# Reshaping an antibody interface against YjfA

The target was the uncharacterized protein YjfA from Bacillus subtilis: ETHAYDGKSPYYNDCASSGSTKKSSNLVNASNQVIGVVELKFSSTCKTAWAKITMNNTLTSGYEANAEITRNTDGKRYNCDSAGGNGKAVAGQKSCYTPMVYDLDPRTSYAFGKYSGPNLNVWATTGSY

The starting antibody Fv, numbered sequentially along each chain, was: VH: QVQLQESGPGLVKPSETLSLTCTVSGFSDSYYEIHWVRQAPGKGLEWLGVINHHRLRNYNTPFTSRLTISVDTSKNQFSLKLSSVTAADTAVYYCARLFYPDSPHWGQGTLVTVSS VL: EIVLTQSPDFQSVTPKEKVTITCRASQSIWDDVHWYQQKPDQSPKLLIKHASTLQSGIPSRFSGSGSGTDFTLTINSLEAEDAATYYCQQDYGNRLTFGQGTKLEIK

The two are predicted to dock like this:
């Protein structure tokens, strides 16, 4: 399935202005500390979904964070590095967002987030909305 | 239709490594979370760990030093290894695809007994 | 770790009566709770997903409700075949937990 909003920035056609978080999940490290959050965002105006990851602390050299949006009905998937996203978060940054997928009912989507560095991978997946 | 089948030895000696394979059919490799869950006789369900389509793993905390979960995608086979077993590791072991937009799928389970 | 605490642990119930089983999460988890039925020597069987969505093939006497931290499985008019152990399970994130289980028996 392909829709005109698929792969567009959340800011395309002002979609993000009606965006709200519909699902979230914490990134939790091996010491059981919350170090970030992944959110499934939904635009009520555009009927689109995207993923956003936000780390609690500004990233340092050697670390990165990325997010991934997946539409369940057909498996369409984008990450922050996909055209329409703002690029994975790297040193000096805290967050990134993916491009959108069209998500008008009965479609559902989920978000995935990962924080990685030397010998470190912390990840989380939201429930579907 | 996704189907999962656990296989492996039904009897393992104490201190050795329990090794199980989960063979999955009808499976899309676009996205997955394959979980391992066990149930000791007369006890509740205990989650062991997960591997996802990015080959990222997570293990339940008590098992982090003894548990390895892996995948061979060319054979659609997922493996569980639990080292240094004791009688407390006697249980029915399940593999399951727990992806709730679809129906979840459980294997039939396989009993592993740890005994001399 | 997200702890799910079920209540009661055990209940002996007369057929046709209403049964309520609760599941409390140690933190808010949206509606990421699922209810399973397990009979002896069988794999768990999904009854309800996402707190309230009844699965195909499950009798309409089963229902679920709740969000956040408090979730309920209800069996309206218990049948003899409903004798089983019931588990709530959460999938908030990638670390699953199960409730300790609720065993239902028929008087």
């Amino acid at each position: 399935e392909t829709h005109a909003y698929d792969g567009k920035s959340p800011y395309y056609n002002d979609c993000a202005s009606s965006g709200s978080t519909k699902k979230s999940s914490n990134l939790v490290n091996a010491s059981n500390q919350v170090i970030g959050v992944v959110e499934l965002k939904f635009s009520s105006t555009c009927k689109t979904a995207w993923a956003k990851i936000t780390m609690n602390n500004t990233l340092t050299s050697g670390y990165e964070a990325n997010a991934e949006i997946t539409r369940n009905t057909d498996g369409k998937r984008y990450n922050c590095d996909s055209a329409g996203g703002n690029g994975k978060a790297v040193a000096g940054q805290k967050s990134c967002y993916t491009p959108m997928v069209y998500d008008l009912d009965p479609r559902t989507s989920y978000a995935f987030g990962k924080y990685s560095g030397p010998n470190l991978n912390v990840w989380a997946t939201t429930g579907s909305y | 239709q996704v189907q999962l089948q656990e296989s492996g030895p039904g009897l393992v000696k104490p201190s050795e490594t329990l090794s199980l394979t989960c063979t999955v059919s009808g499976f899309s490799d676009s996205y997955y979370e394959i979980h391992w869950v066990r149930q000791a006789p007369g006890k509740g369900l205990e989650w062991l760990g997960v591997i996802n389509h990015h080959r990222l793993r997570n293990y339940n905390t008590p098992f982090t030093s003894r548990l390895t979960i892996s995948v061979d995608t060319s054979k659609n086979q997922f493996s569980l290894k639990l080292s240094s077993v004791t009688a407390a590791d006697t249980a029915v072991y399940y593999c399951a695809r727990l992806f709730y937009p679809d129906s979840p799928h459980w294997g039939q389970g396989t009993l592993v007994t740890v005994s001399s | 770790e997200i702890v799910l605490t079920q209540s009661p642990d055990f209940q002996s119930v007369t057929p046709k009566e209403k049964v309520t089983i609760t599941c409390r999460a140690s933190q808010s988890i949206w509606d990421d709770v699922h209810w399973y039925q397990q009979k002896p020597d069988q794999s768990p069987k999904l009854l309800i997903k996402h707190a309230s969505t009844l699965q195909s093939g499950i009798p309409s006497r089963f229902s679920g409700s709740g969000s956040g931290t408090d979730f309920t499985l209800t069996i309206n008019s218990l049948e003899a075949e409903d004798a089983a152990t019931y588990y709530c399970q959460q999938d908030y994130g990638n670390r699953l937990t199960f409730g300790q289980g609720t065993k239902l028996e028929i008087k």

All structures and binding changes here were predicted by computation, not observed in experiments.

## The heavy-chain loops

In the first trial, the heavy-chain Y31K+P101G variant was expected to bind more weakly than the starting design, which remained the running best. Heavy-chain Tyr31 had rested against target Arg77, and Pro101 against target Asn72. Lysine may have been repelled by the arginine, and glycine may have loosened the loop, but the variant could not be placed reliably and neither swap was tested alone.

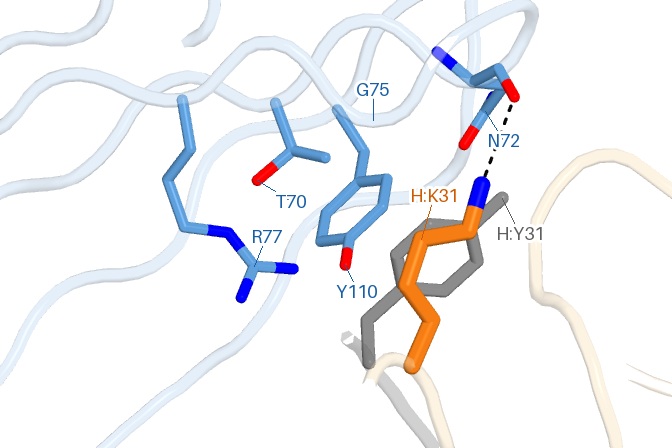
Heavy-chain Y31K, with the old side chain gray, the new one orange, and target residues including Asn72, Arg77 and Tyr110 blue. Each close-up shows one of several predicted models, with close polar atoms joined by dashes; the discussion ignores those that don't recur across predictions.

Heavy-chain H54Y probably improved binding greatly, according to the prediction, and gave the new running best. Histidine had hydrogen-bonded to target Glu68 and lain against target Phe112. Tyrosine kept both contacts and added a hydrogen bond to target Arg77. Its longer, hydroxyl-tipped side chain plausibly bridged the two charged residues while preserving the aromatic packing.

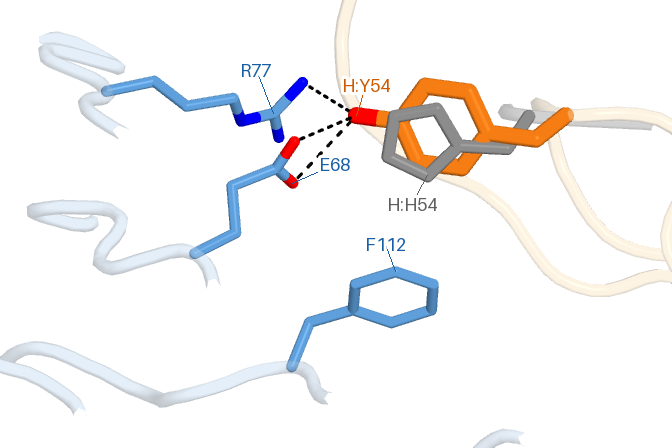
Heavy-chain H54Y beside target Glu68, Arg77 and Phe112.

Once heavy-chain F99D+Y100D was made, the binder was predicted to grip about as tightly as the running best, and the pair was not kept. Heavy-chain Phe99 had leaned on target Tyr110 and Thr125, whereas Tyr100 and both new aspartates lacked lasting contacts. The binder shifted, and new hydrogen bonds from heavy-chain Ser30 and Tyr31 may have offset the lost interactions.

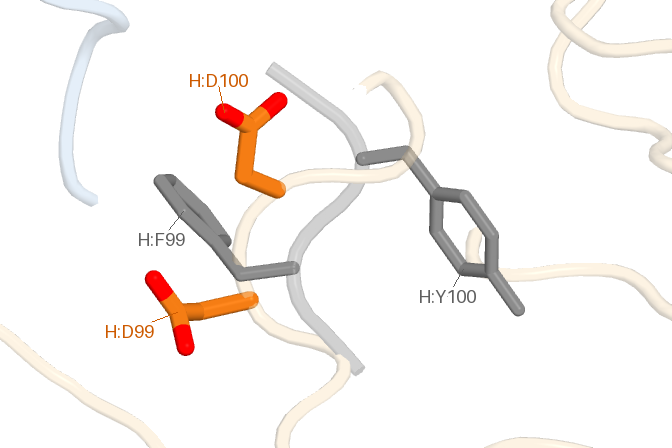
Heavy-chain F99D+Y100D, with the old binder overlaid on the new pose and no target residue near enough to draw.

Carrying heavy-chain N58Q+Y100D and light-chain I29V, the binder improved in modelled binding and became the running best. Heavy-chain Asn58 had only grazed target Trp123; the longer glutamine also brushed target Val28, Asn29 and Asn121. Heavy-chain Asp100 now hydrogen-bonded to the backbone of target Ser128, while light-chain position 29 had no stable contact before or after. Either heavy-chain gain could have helped, but no swap could be credited individually.

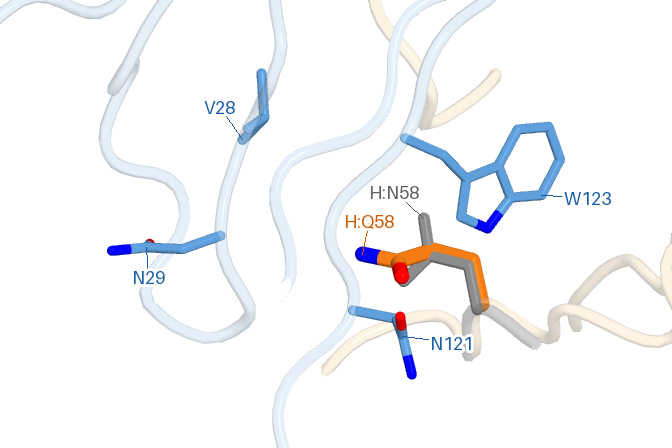
Heavy-chain N58Q among target Val28, Asn29, Asn121 and Trp123.

Heavy-chain Q58Y, compared with the running best, was predicted to reduce affinity sharply and was dropped. Tyrosine replaced glutamine's glancing contacts with packing on target Trp123 and a hydrogen bond to its backbone. However, heavy-chain Asn52 and Arg57 lost their contacts with that tryptophan, and heavy-chain Tyr54 lost its bond to target Arg77. The bulky ring apparently gained its place at its neighbours' expense.

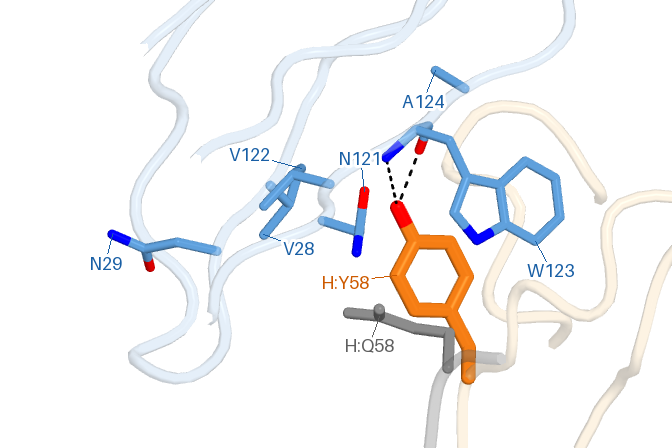
Heavy-chain Q58Y with target Val28, Asn29 and the stretch from Asn121 to Ala124.

## The light-chain side

For the light-chain R95Y variant, expected binding was far weaker than the running best's, so arginine stayed. It had lain against target Val28 and hydrogen-bonded to the backbone of target Asn29. A rigid ring may have been unable to copy that flexible reach, although no dependable structure emerged to show this.

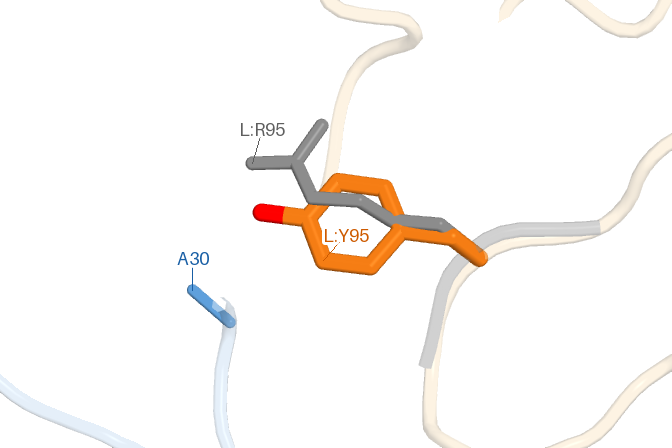
Light-chain R95Y near target Ala30, with the old binder overlaid on the new pose.

Light-chain Q55E+D91S+G93S probably improved binding slightly, as modelled, and all three swaps entered the running best. Position 55 made no persistent contact either way, and position 91 lost a faint touch on target Ser25. Ser93 skimmed target Ser25 and Val28, giving up glycine's backbone hydrogen bond to Ser25. The backbone of light-chain Tyr92 bonded to that serine instead, and heavy-chain Gln58 bonded to the backbone of target Val28, suggesting an indirect benefit.

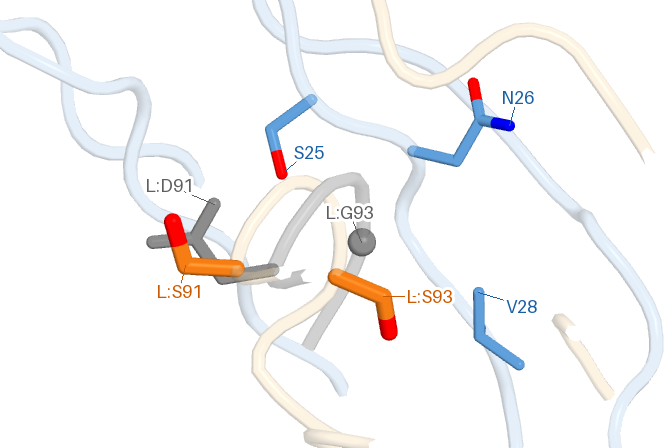
Light-chain D91S+G93S beside target Ser25, Asn26 and Val28.

## Around target Trp123 and across both chains

Once heavy-chain L56N was made, the computed grip was far looser than the running best's, and the swap was discarded. Leucine had nestled against target Phe112, Lys114, Asn121 and Trp123, while asparagine reached only the last two. A polar amide seemed a poor substitute for hydrocarbon on this partly aromatic surface.

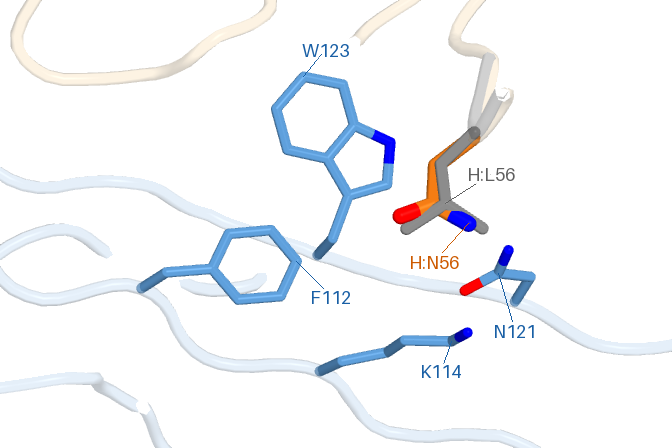
Heavy-chain L56N with target Phe112, Lys114, Asn121 and Trp123.

Carrying heavy-chain R57T+P104D, the binder gained predicted affinity and became the running best. Position 57 hydrogen-bonded through its backbone to target Trp123 both before and after, and position 104 never held a steady contact. Elsewhere, light-chain Tyr92 gained a backbone bond with target Asn26, while heavy-chain Leu56 left target Phe112. These contacts did not clearly explain the improvement.

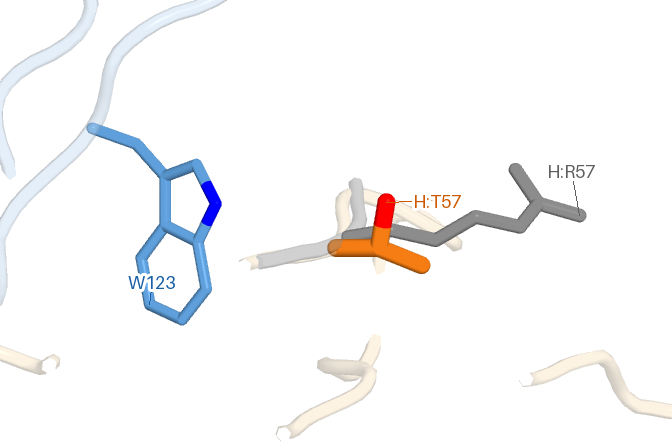
Heavy-chain R57T beside target Trp123.

Heavy-chain N52M was predicted to reduce affinity far below the running best's and was not retained. Asparagine had sat against target Trp123, and the methionine variant had no trustworthy placement. The longer side chain may not have fitted, or the amide may have been supporting the loop's shape.

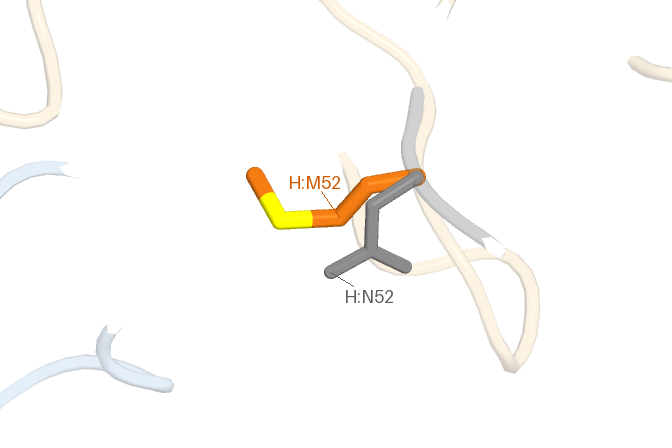
Heavy-chain N52M, with the old binder overlaid on the new pose and no target residue within drawing range.

For heavy-chain N52I with light-chain D32Q+R95N, binding was expected to be much weaker, leaving the running best unchanged. Heavy-chain Asn52 had contacted target Trp123, light-chain Asp32 had formed a salt bridge with target Lys23, and light-chain Arg95 had engaged target Val28 and Asn32. The new arrangement was uncertain, so branching at 52, lost charge at 32 and shorter reach at 95 all remained possible causes.

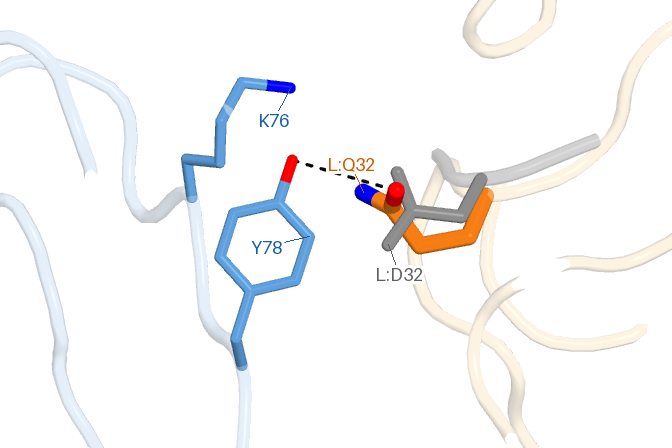
Light-chain D32Q near target Lys76 and Tyr78, with the old binder overlaid on the new pose.

Heavy-chain L56D with light-chain Y92W+N94W probably impaired binding severely, by the prediction, and was set aside. Heavy-chain Leu56 had covered target Asn121 and Trp123. Light-chain Tyr92 had packed and hydrogen-bonded along target Ser24 to Asn26, and light-chain Asn94 had done both at target Trp123. A charge and two large rings could have disrupted these close fits, but no reliable complex was obtained.

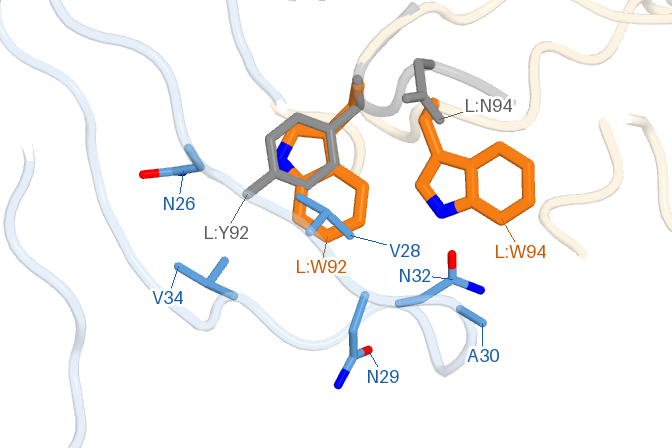
Light-chain Y92W+N94W near target residues including Asn26, Val28 and Asn32, with the old binder overlaid on the new pose.

Once heavy-chain T57L was made, the binder was expected to hold far more loosely than the running best, so threonine stayed. The backbone bond to target Trp123 survived, but contacts rearranged elsewhere, and heavy-chain Phe99 came away from target Tyr110 and Thr125. Since arginine, threonine and leucine all made that backbone bond, the side chain may have mattered through how it seated the loop.

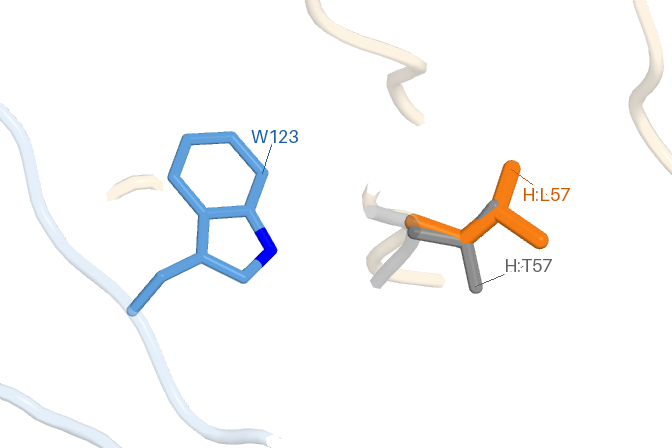
Heavy-chain T57L next to target Trp123.

Carrying heavy-chain D100Y+P101G and light-chain W30F, the binder was greatly impaired in predicted binding, and the running best stood. Heavy-chain Tyr100 formed backbone hydrogen bonds with target Ser128, which aspartate had by then only brushed. However, heavy-chain Gly101 lacked proline's packing on target Asn72, and light-chain Phe30 lacked tryptophan's on target Thr21 and Ser24. Heavy-chain Tyr54, Thr57 and Gln58 also lost hydrogen bonds, and the combined losses apparently outweighed the gains.

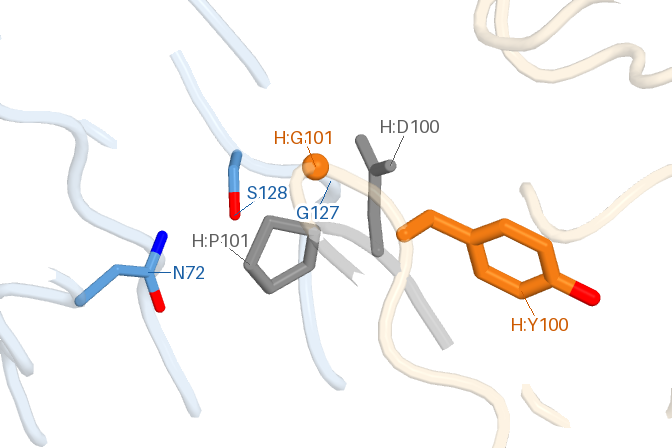
Heavy-chain D100Y+P101G with target Asn72, Gly127 and Ser128.

## The whole interface

The overall best design carried heavy-chain H54Y+R57T+N58Q+Y100D+P104D and light-chain I29V+Q55E+D91S+G93S. It was predicted to bind far better than the starting design, with a confidently modelled interface.

Its sequence was: VH: QVQLQESGPGLVKPSETLSLTCTVSGFSDSYYEIHWVRQAPGKGLEWLGVINHYRLTQYNTPFTSRLTISVDTSKNQFSLKLSSVTAADTAVYYCARLFDPDSDHWGQGTLVTVSS VL: EIVLTQSPDFQSVTPKEKVTITCRASQSVWDDVHWYQQKPDQSPKLLIKHASTLESGIPSRFSGSGSGTDFTLTINSLEAEDAATYYCQQSYSNRLTFGQGTKLEIK

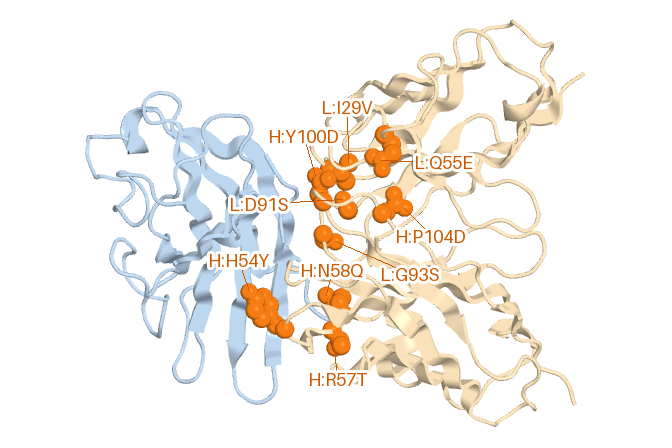
The final complex, with the target pale blue, the binder pale orange and side chains that differ from the start as orange spheres.

The predictions favored tyrosine at heavy-chain 54, spanning target Glu68, Arg77 and Phe112; this was the only gain traced to a single swap. Around target Trp123, they favored compact heavy-chain Asn52, hydrophobic Leu56, threonine over leucine at 57, and flexible glutamine over tyrosine at 58. Heavy-chain Tyr31 and Phe99 supplied rings against target Tyr110 and Thr125, though one shifted pose tolerated losing Phe99.

On the light chain, the predictions favored long, polar Arg95 over tyrosine beside target Val28. The preferred design also kept acidic light-chain Asp31 and Asp32 at target Lys23, aromatic Trp30 and Tyr92 along that target strand, and small, polar Asn94 at target Trp123, although none of these was tested alone.

The predictions argued against crowding target Trp123, making heavy-chain 56 polar and, less certainly, putting glycine at heavy-chain 101. A new hydrogen bond was no guarantee of better predicted binding when established contacts were lost around it.